Substitutions in an antibody Fv against a Rap1a immunity protein

The target is the Rap1a immunity protein domain-containing protein from Bosea sp. BK604: MRRWLALAGFVAVMVTATSARAEMAAKLWLERYDAAGDGKPVYEIQIRSIENGISWVQASLKTEKTICPPGNLVLQDKQIVSILREASRRNPDIADAPLGAALFYSLRGVFPCDKR

The starting Fv, with heavy (HC) and light (LC) chains each numbered sequentially: VH: EVQLQESGPSLVKPSQTLSLTCSVTGDSVTSGQWSWIRKFPGNKLEYMGYIYDQGDTDYHPSLKSRISITRDTSKNQYYLQLNSVTTEDTATYYCASSGGKVWGAGTTVTVSS VL: DIVLTQSPATLSVTPGDSVSLSCRASQVVDMLLHWYQQKSHESPRLLIKYANTLMSGIPSRFSGSGSGTDFTLSINSVETEDFGMYFCQQSISNLPTFGGGTKLEIK

This is the structural model for those sequences.
């Protein structure tokens, strides 16, 4: 009863008001991932898809890209989650950001571009 | 509601150690990030460092050789120690919660003979 | 270190004027730029996060814009309670840095 009422209220707001940019904060996403048990692969597919999108957009940028991974980087799904988790733990502005933005900032922190 | 309060001396002599306490209510010092920030007489603000949920720390590079941020989870307090102070360490010192959302009232510390 | 350069250093205005305060970053900070207000004898107060997101309880006459390296805090129709210091702060790097501040004062 209590869990259903909270989900119903939250889902109604999420369904009626959400867009890609209005997605849940990284902190909440990580909490749900940790509680997901056998459902973790669904979260892992989601974050991998976001990482792929970021990588393709970054590859299309020339002098304005801010994420510079070595070579042809292939991150495993759990490595992507781990990158998000550590960045969110150390930076509350990342933890509170929507998942897509939070992952973008997290990847920039791990793979900065050289600037001279 | 989260509240932070700084305490410690208002006057410290050069070469001594500045020691400040931040008392936290409404949240645990083991949850999130906790910082020390100082404001110099010319209105310059500087993050001195953080203590994180696991007790690990990050410090401003210019302070790393003489700063220590620690905590006492039983008292729900965290601490600043700044060794070998000079008159250039005269400032108002603030403790602050995650992301600068809540600040203490600040305590002015003068380093003088 | 990411240097934030605020201009002007001082801005003298009459209540009712609209003003813009500039913050420029030495490196790209994306949207991780935030604005604080500090009135005399008070602690800093967070006004805007993520360049343009107003904090709860902050009047709608405050707004933020910009991304990357060039950011602006705008106050539409300054009120008497708005006078004080304004600081930008970045949080993309391991340790945040503040700008030097802009003093908003009554003329």
């Amino acid at each position: 009863m209590r869990r259903w009422l909270a989900l119903a209220g939250f889902v109604a707001v999420m369904v009626t008001a959400t867009s890609a940019r209005a997605e849940m904060a990284a902190k909440l996403w990580l909490e749900r991932y940790d509680a997901a048990g056998d459902g973790k692969p669904v979260y892992e597919i989601q974050i991998r898809s976001i990482e792929n999108g970021i990588s393709w957009v970054q590859a299309s940028l020339k002098t304005e890209k801010t994420i510079c991974p070595p070579g042809n980087l292939v991150l495993q799904d759990k490595q992507i989650v781990s990158i998000l988790r550590e960045a969110s733990r150390r930076n509350p502005d990342i933890a509170d950001a929507p998942l897509g933005a939070a992952l973008f900032y997290s990847l920039r922190g791990v793979f900065p571009c050289d600037k001279r | 509601e989260v509240q932070l309060q700084e305490s410690g001396p208002s006057l410290v002599k050069p070469s001594q150690t500045l020691s400040l306490t931040c008392s936290v209510t409404g949240d645990s010092v083991t949850s999130g990030q906790w910082s020390w920030i100082r404001k110099f007489p010319g209105n310059k603000l500087e993050y001195m460092g953080y203590i994180y949920d696991q007790g690990d720390t990050d410090y401003h590079p210019s302070l790393k050789s003489r700063i220590s941020i620690t905590r006492d989870t039983s008292k729900n307090q965290y601490y600043l120690q700044l060794n070998s102070v000079t008159t250039e360490d005269t400032a108002t010192y603030y403790c602050a919660s995650s992301g600068g959302k809540v600040w203490g009232a600040g305590t002015t510390v003068t380093v003088s003979s | 270190d990411i240097v934030l350069t605020q201009s002007p250093a001082t801005l003298s205005v009459t209540p009712g004027d609209s003003v813009s305060l500039s913050c420029r970053a030495s490196q790209v900070v994306d949207m991780l730029l935030h604005w604080y207000q500090q009135k005399s004898h008070e602690s800093p107060r967070l006004l805007i996060k993520y360049a343009n997101t107003l904090m709860s309880g902050i009047p709608s006459r405050f707004s933020g814009s910009g991304s990357g390296t060039d950011f602006t805090l705008s106050i539409n129709s300054v009120e008497t309670e708005d006078f004080g210091m304004y600081f930008c702060q970045q949080s993309i790097s391991n340790l945040p840095t503040f700008g030097g501040g802009t003093k908003l004062e009554i003329k």

Every structure and binding outcome below is a computational prediction, not a measurement.

1. The first round combines LC D30I and LC I92F. Both original residues lie against target Tyr105 and reach target Arg108, Asp30 through a salt bridge. The variant's predicted grip loosens greatly. Both new side chains touch target Phe104, but this apparently cannot repay the loss of the bridge and of LC Val28's backbone hydrogen bond to Arg108.

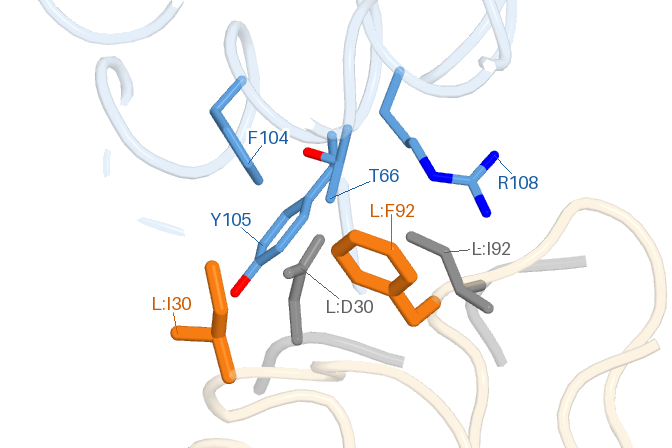
LC D30I and I92F, with old side chains gray, new ones orange, and target Phe104, Tyr105 and Arg108 blue. In every panel, a dashed line is a polar contact in that particular model; only those that persist from model to model count as bonds in the text.

2. LC V28E and LC D30M replace Val28, which also rests on target Thr66, and the salt-bridging Asp30. Predicted affinity declines from the start. Met30 meets target Phe104 and Tyr105, while Glu28 only grazes target Arg108, probably leaving that charge without a good partner.

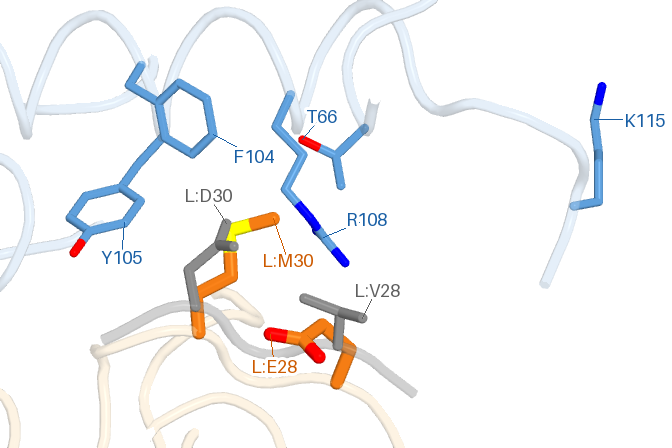
LC V28E and D30M near target Thr66, Phe104, Tyr105 and Arg108.

3. LC L32K and LC S91D alter a leucine against target Tyr105 and a serine hydrogen-bonded to target Asn91 and Asp93. Under these substitutions, computed affinity moves sharply downward. No reliable pose emerges, so repulsion between the new aspartate and Asp93 is only a guess.

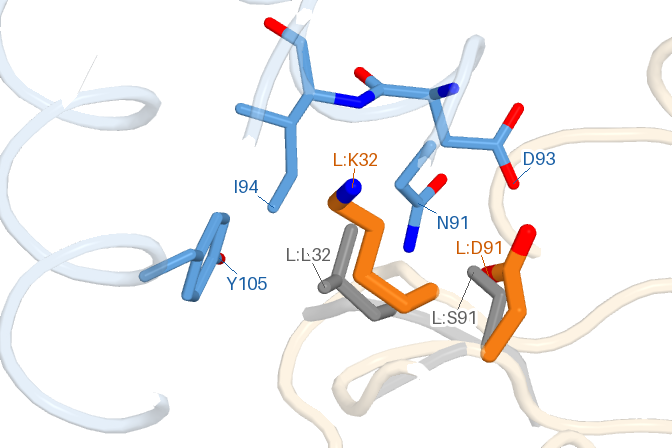
LC L32K and S91D with target Asn91, Asp93 and Tyr105.

4. HC Q33E and LC D30T change Gln33, which touches target Pro92 and hydrogen-bonds to the target's Arg89 backbone, and again Asp30. There is reason to expect much weaker binding. Glu33 loses the hydrogen bond, as a carboxylate cannot donate one. Thr30 bonds to target Tyr105 but gives up the salt bridge. Either loss could matter.

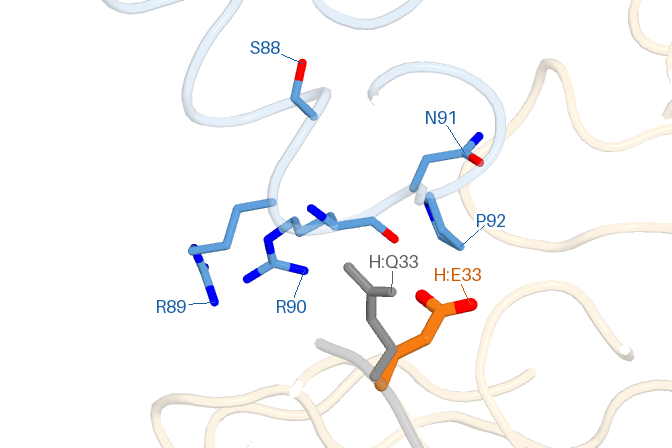
HC Q33E beside target Arg89, Arg90 and Pro92.

5. HC Y52M and LC V28D replace residues resting on target Arg90 and Thr66, respectively. The modelled grip tightens. Met52 still touches Arg90, while Asp28 keeps the backbone hydrogen bond to target Arg108 and adds a salt bridge, a plausible source of the gain. Both substitutions enter the working design.

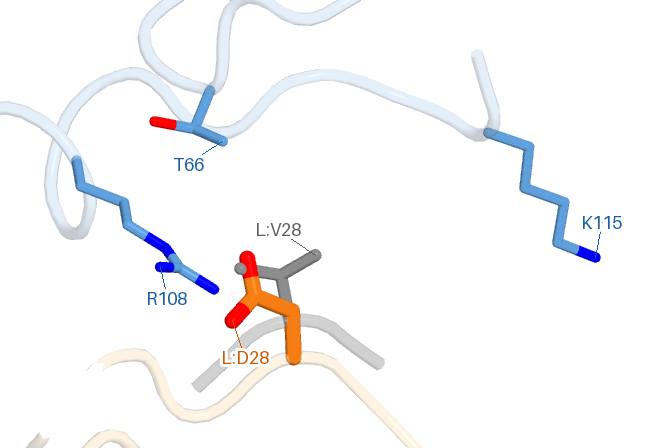
LC V28D with target Thr66, Arg108 and Lys115.

6. HC M52Y restores tyrosine against target Arg90, and LC I92L reshapes a side chain touching target Arg108. Predicted affinity falls below that of the working design. Both contacts persist, but LC Asp28 loses its salt bridge, suggesting an indirect cost.

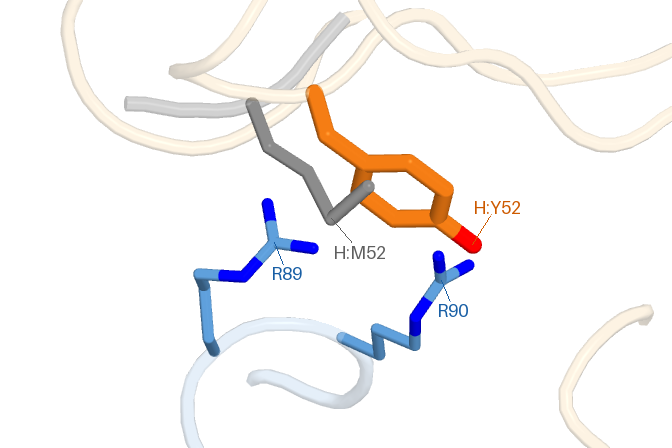
HC M52Y beside target Arg89 and Arg90.

7. LC D30G removes the side chain bonded to target Tyr105 and Arg108, while LC K49R changes a framework lysine paired with target Asp93. Under this pair, computed affinity moves upward. Arg49's broad guanidinium group bridges target Asp93 and Asp96, and the residue hydrogen-bonds to the target's Pro92 backbone. Gly30 makes little contact but may let its loop settle, since the LC Met31 backbone now bonds to Tyr105. LC Tyr50 also reaches target Ala97. Both substitutions are carried forward.

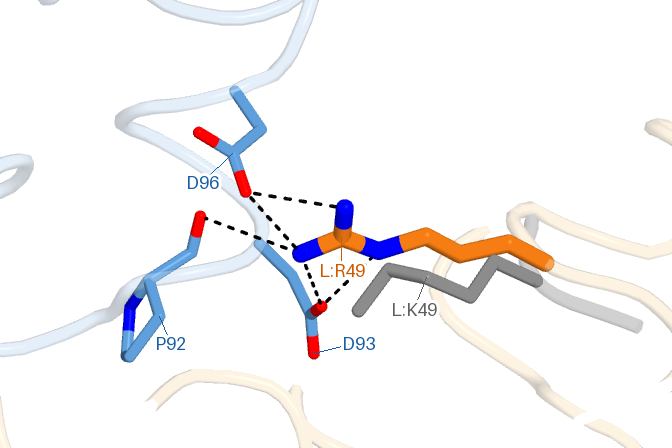
LC K49R with target Pro92, Asp93 and Asp96.

8. HC M52E and LC V29E replace a methionine lying on target Arg89 and Arg90 and a valine that hardly reaches the target. Binding is expected to weaken. Glu52 forms a salt bridge with Arg89, but HC Asp53 loses its own, so the acids may be competing. Glu29 remains peripheral.

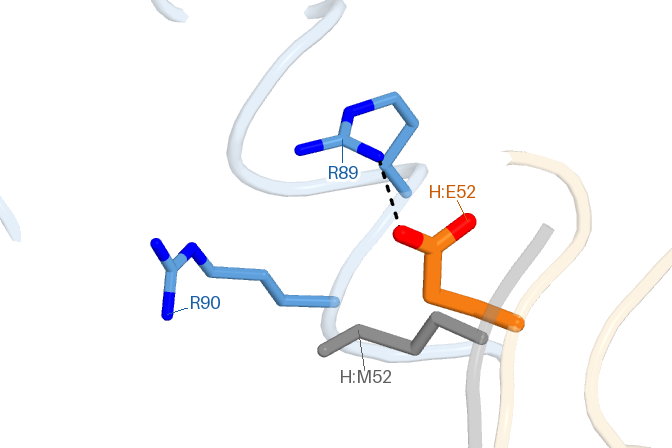
HC M52E beside target Arg89 and Arg90.

9. LC G30E and LC Y50L change the nearly contact-free glycine and a tyrosine hydrogen-bonded to the backbone of target Asp93 and Ala97. The predicted grip loosens markedly. Glu30 pairs with target Arg108, and Leu50 stays in contact but loses both hydrogen bonds. Those bonds, or glycine's flexibility, seem worth more than the added bridge.

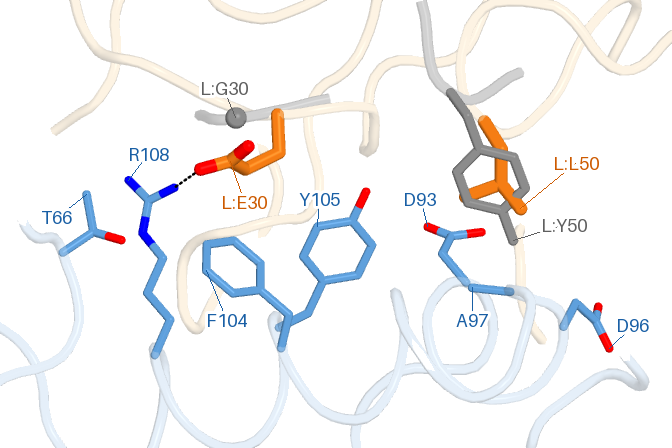
LC G30E and Y50L with target Asp93, Ala97, Tyr105 and Arg108.

10. HC S98Y and LC I92Q replace a serine against target Pro92 and an isoleucine against target Tyr105 and Arg108. The prediction is a decline in affinity. Tyr98 extends to target Asn91, and Gln92 hydrogen-bonds to Arg108 but leaves Tyr105. Lost nonpolar contact or crowding by the new ring could be responsible.

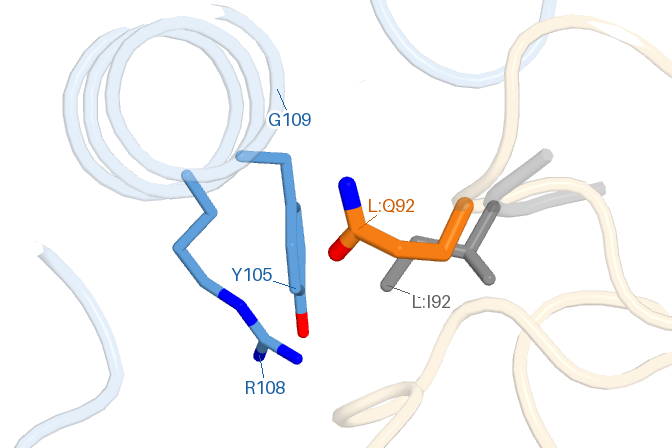
LC I92Q near target Tyr105 and Arg108.

11. LC G30Y adds a ring where glycine skims the target, and LC R49K reverts the arginine spanning target Asp93 and Asp96. With these substitutions, modelled affinity moves downward. Lys49 reaches only Asp93. Tyr30 makes broad contact and bonds to target Arg108, but perhaps displaces its neighbours, as LC Asp28 and Met31 lose their bonds to the target.

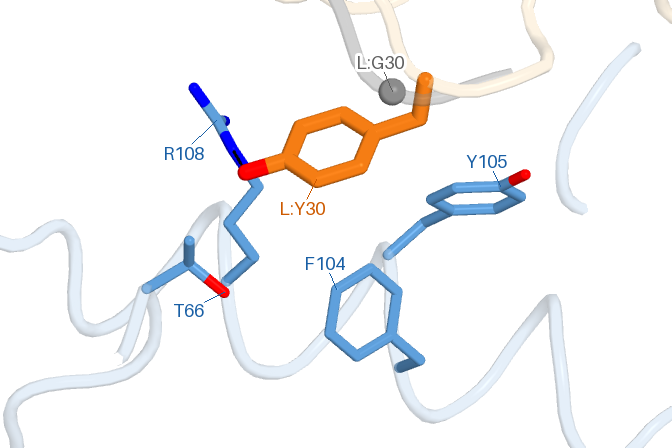
LC G30Y among target Thr66, Phe104, Tyr105 and Arg108.

12. LC L32S shortens the leucine on target Tyr105, and LC R49K again replaces the arginine holding both target aspartates. There is reason to expect far weaker binding. Ser32 hydrogen-bonds to target Asp93 instead of covering Tyr105, and target Asp96 loses its bridges to both LC position 49 and HC Lys101. These losses probably add up.

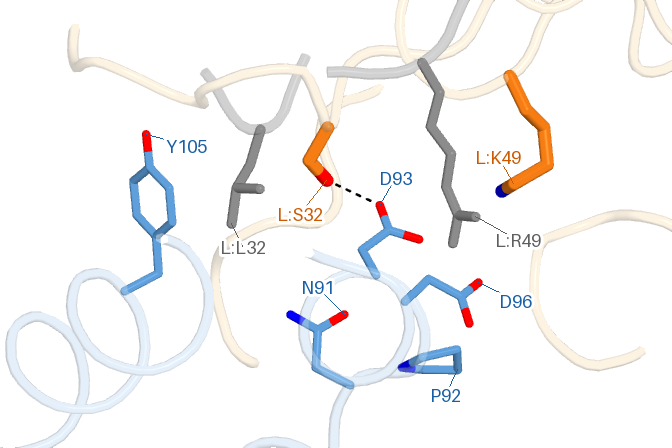
LC L32S and R49K with target Asp93, Asp96 and Tyr105.

13. HC Q33Y and LC S91I replace side chains that now hydrogen-bond to the target's Arg90 backbone and Asp93, respectively. The computed grip loosens greatly. Tyr33 bonds instead to the backbone of target Ser88 and Arg89, and its bulk may explain why HC Met52 and Asp53 lose arginine contacts. Ile91 touches Asp93 but has no hydroxyl to offer it.

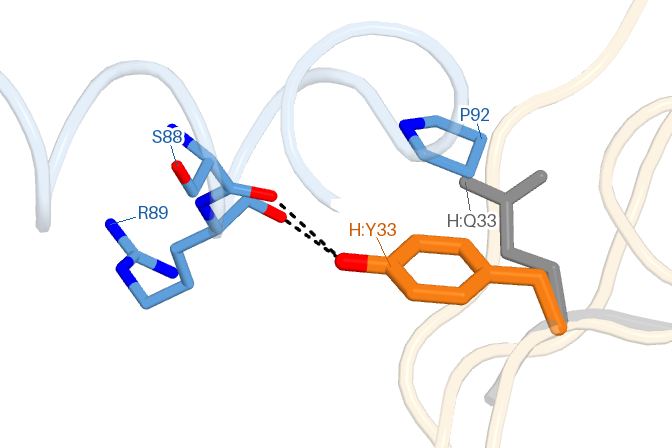
HC Q33Y near target Ser88, Arg89 and Pro92, with the old binder laid onto the new pose.

14. HC D56S removes an acid paired with target Arg89, and LC G30D restores aspartate where glycine makes little contact. Predicted affinity shows a steep decline. Asp30 regains its bridge to target Arg108, but LC Met31 loses its backbone bond. Ser56 scarcely reaches Arg89 and HC Asp53 also lets go, which likely adds to the cost.

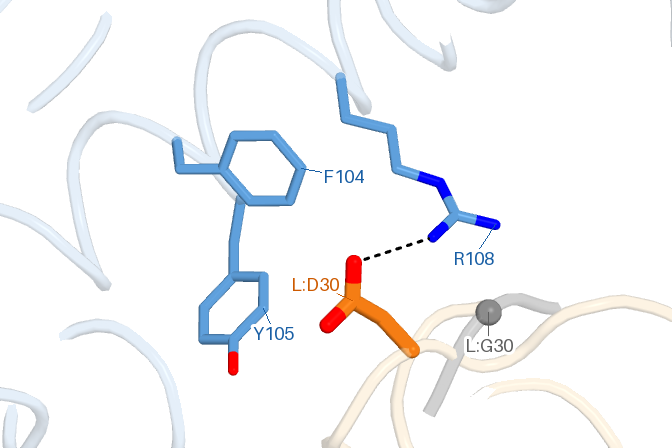
LC G30D beside target Phe104, Tyr105 and Arg108.

15. HC S98V changes the serine on target Pro92, and LC Y50F the tyrosine bonded to the target backbone. Under this pair, expected affinity moves downward. Val98 keeps its contact, whereas Phe50 lies against target Asp93 and Asp96 without hydrogen bonds, pointing to the missing hydroxyl as a possible cause.

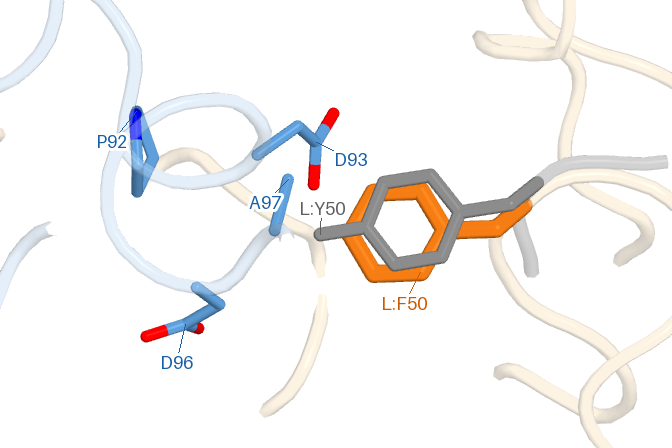
LC Y50F with target Asp93, Asp96 and Ala97.

16. HC Y50H and HC Q54R replace a tyrosine brushing target Arg90 and a glutamine resting on target Arg89. Binding is expected to be about the same. His50 makes no lasting contact, and Arg54 stays against Arg89 despite their like charges, perhaps screened by solvent. The working design is unchanged.

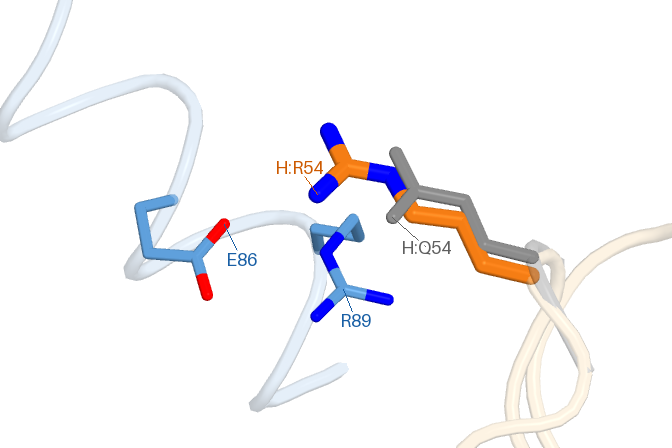
HC Q54R near target Glu86 and Arg89.

17. HC Q54W and LC G30Y put aromatic rings in place of that same glutamine and the glycine skimming target Tyr105. The predicted grip loosens sharply. Both rings gain contacts, yet HC Asp53 and Asp56 lose their bridges to target Arg89. Extra surface seems a poor trade for those charge pairs.

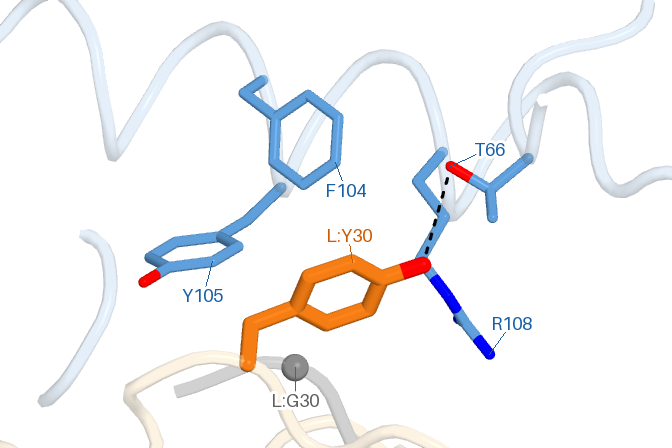
LC G30Y with target Thr66, Phe104, Tyr105 and Arg108.

18. HC Q33E and LC L32Y change the glutamine bonded to the target's Arg90 backbone and the leucine on target Tyr105. Computed affinity falls far below that of the working design. Glu33 loses the bond, Tyr32 meets target Asp93 instead, and the pose shifts. HC Asp53 and Ser98 also lose contact, suggesting a wider misfit.

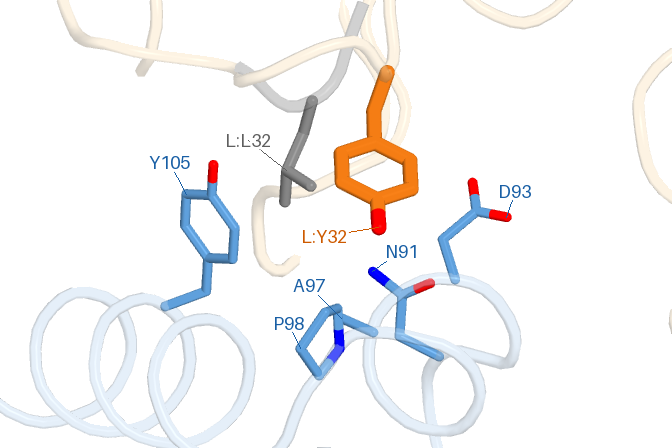
LC L32Y among target Asn91, Asp93, Ala97 and Tyr105.

The best design comes from round 7, carries HC Y52M with LC V28D, D30G and K49R, and is predicted to bind far better than the start: VH: EVQLQESGPSLVKPSQTLSLTCSVTGDSVTSGQWSWIRKFPGNKLEYMGYIMDQGDTDYHPSLKSRISITRDTSKNQYYLQLNSVTTEDTATYYCASSGGKVWGAGTTVTVSS VL: DIVLTQSPATLSVTPGDSVSLSCRASQDVGMLLHWYQQKSHESPRLLIRYANTLMSGIPSRFSGSGSGTDFTLSINSVETEDFGMYFCQQSISNLPTFGGGTKLEIK

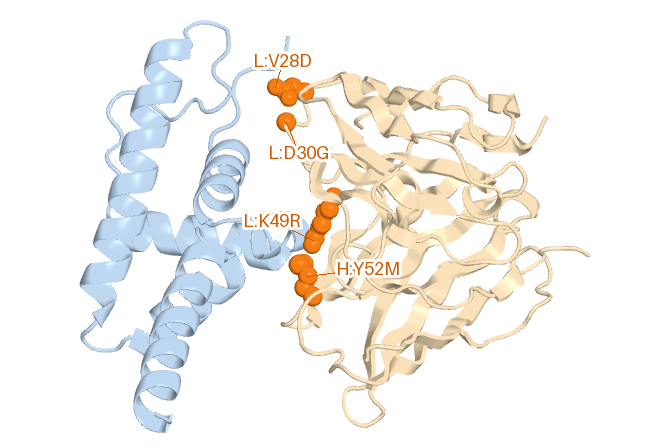
The final complex, with the target pale blue, the binder pale orange and the substituted side chains as orange spheres.

The predictions favor a binder that matches each charged patch on this target, although the paired substitutions leave individual contributions uncertain. Target Arg89 and Arg90 suit aspartates at HC 53, 56 and 58, methionine at HC 52 and a hydrogen-bonding glutamine at HC 33. The acidic patch at target Asp93 and Asp96 suits the positive charges of LC Arg49 and HC Lys101, supported by hydrogen bonds from LC His34, Tyr50 and Ser91. Target Tyr105 and Arg108 suit an aspartate at LC 28, glycine at LC 30, and nonpolar LC Leu32 and Ile92.

The predictions disfavor removing those hydrogen-bond donors, enlarging HC Ser98 or LC Gly30, and adding acids or rings that gain contacts at the expense of existing salt bridges.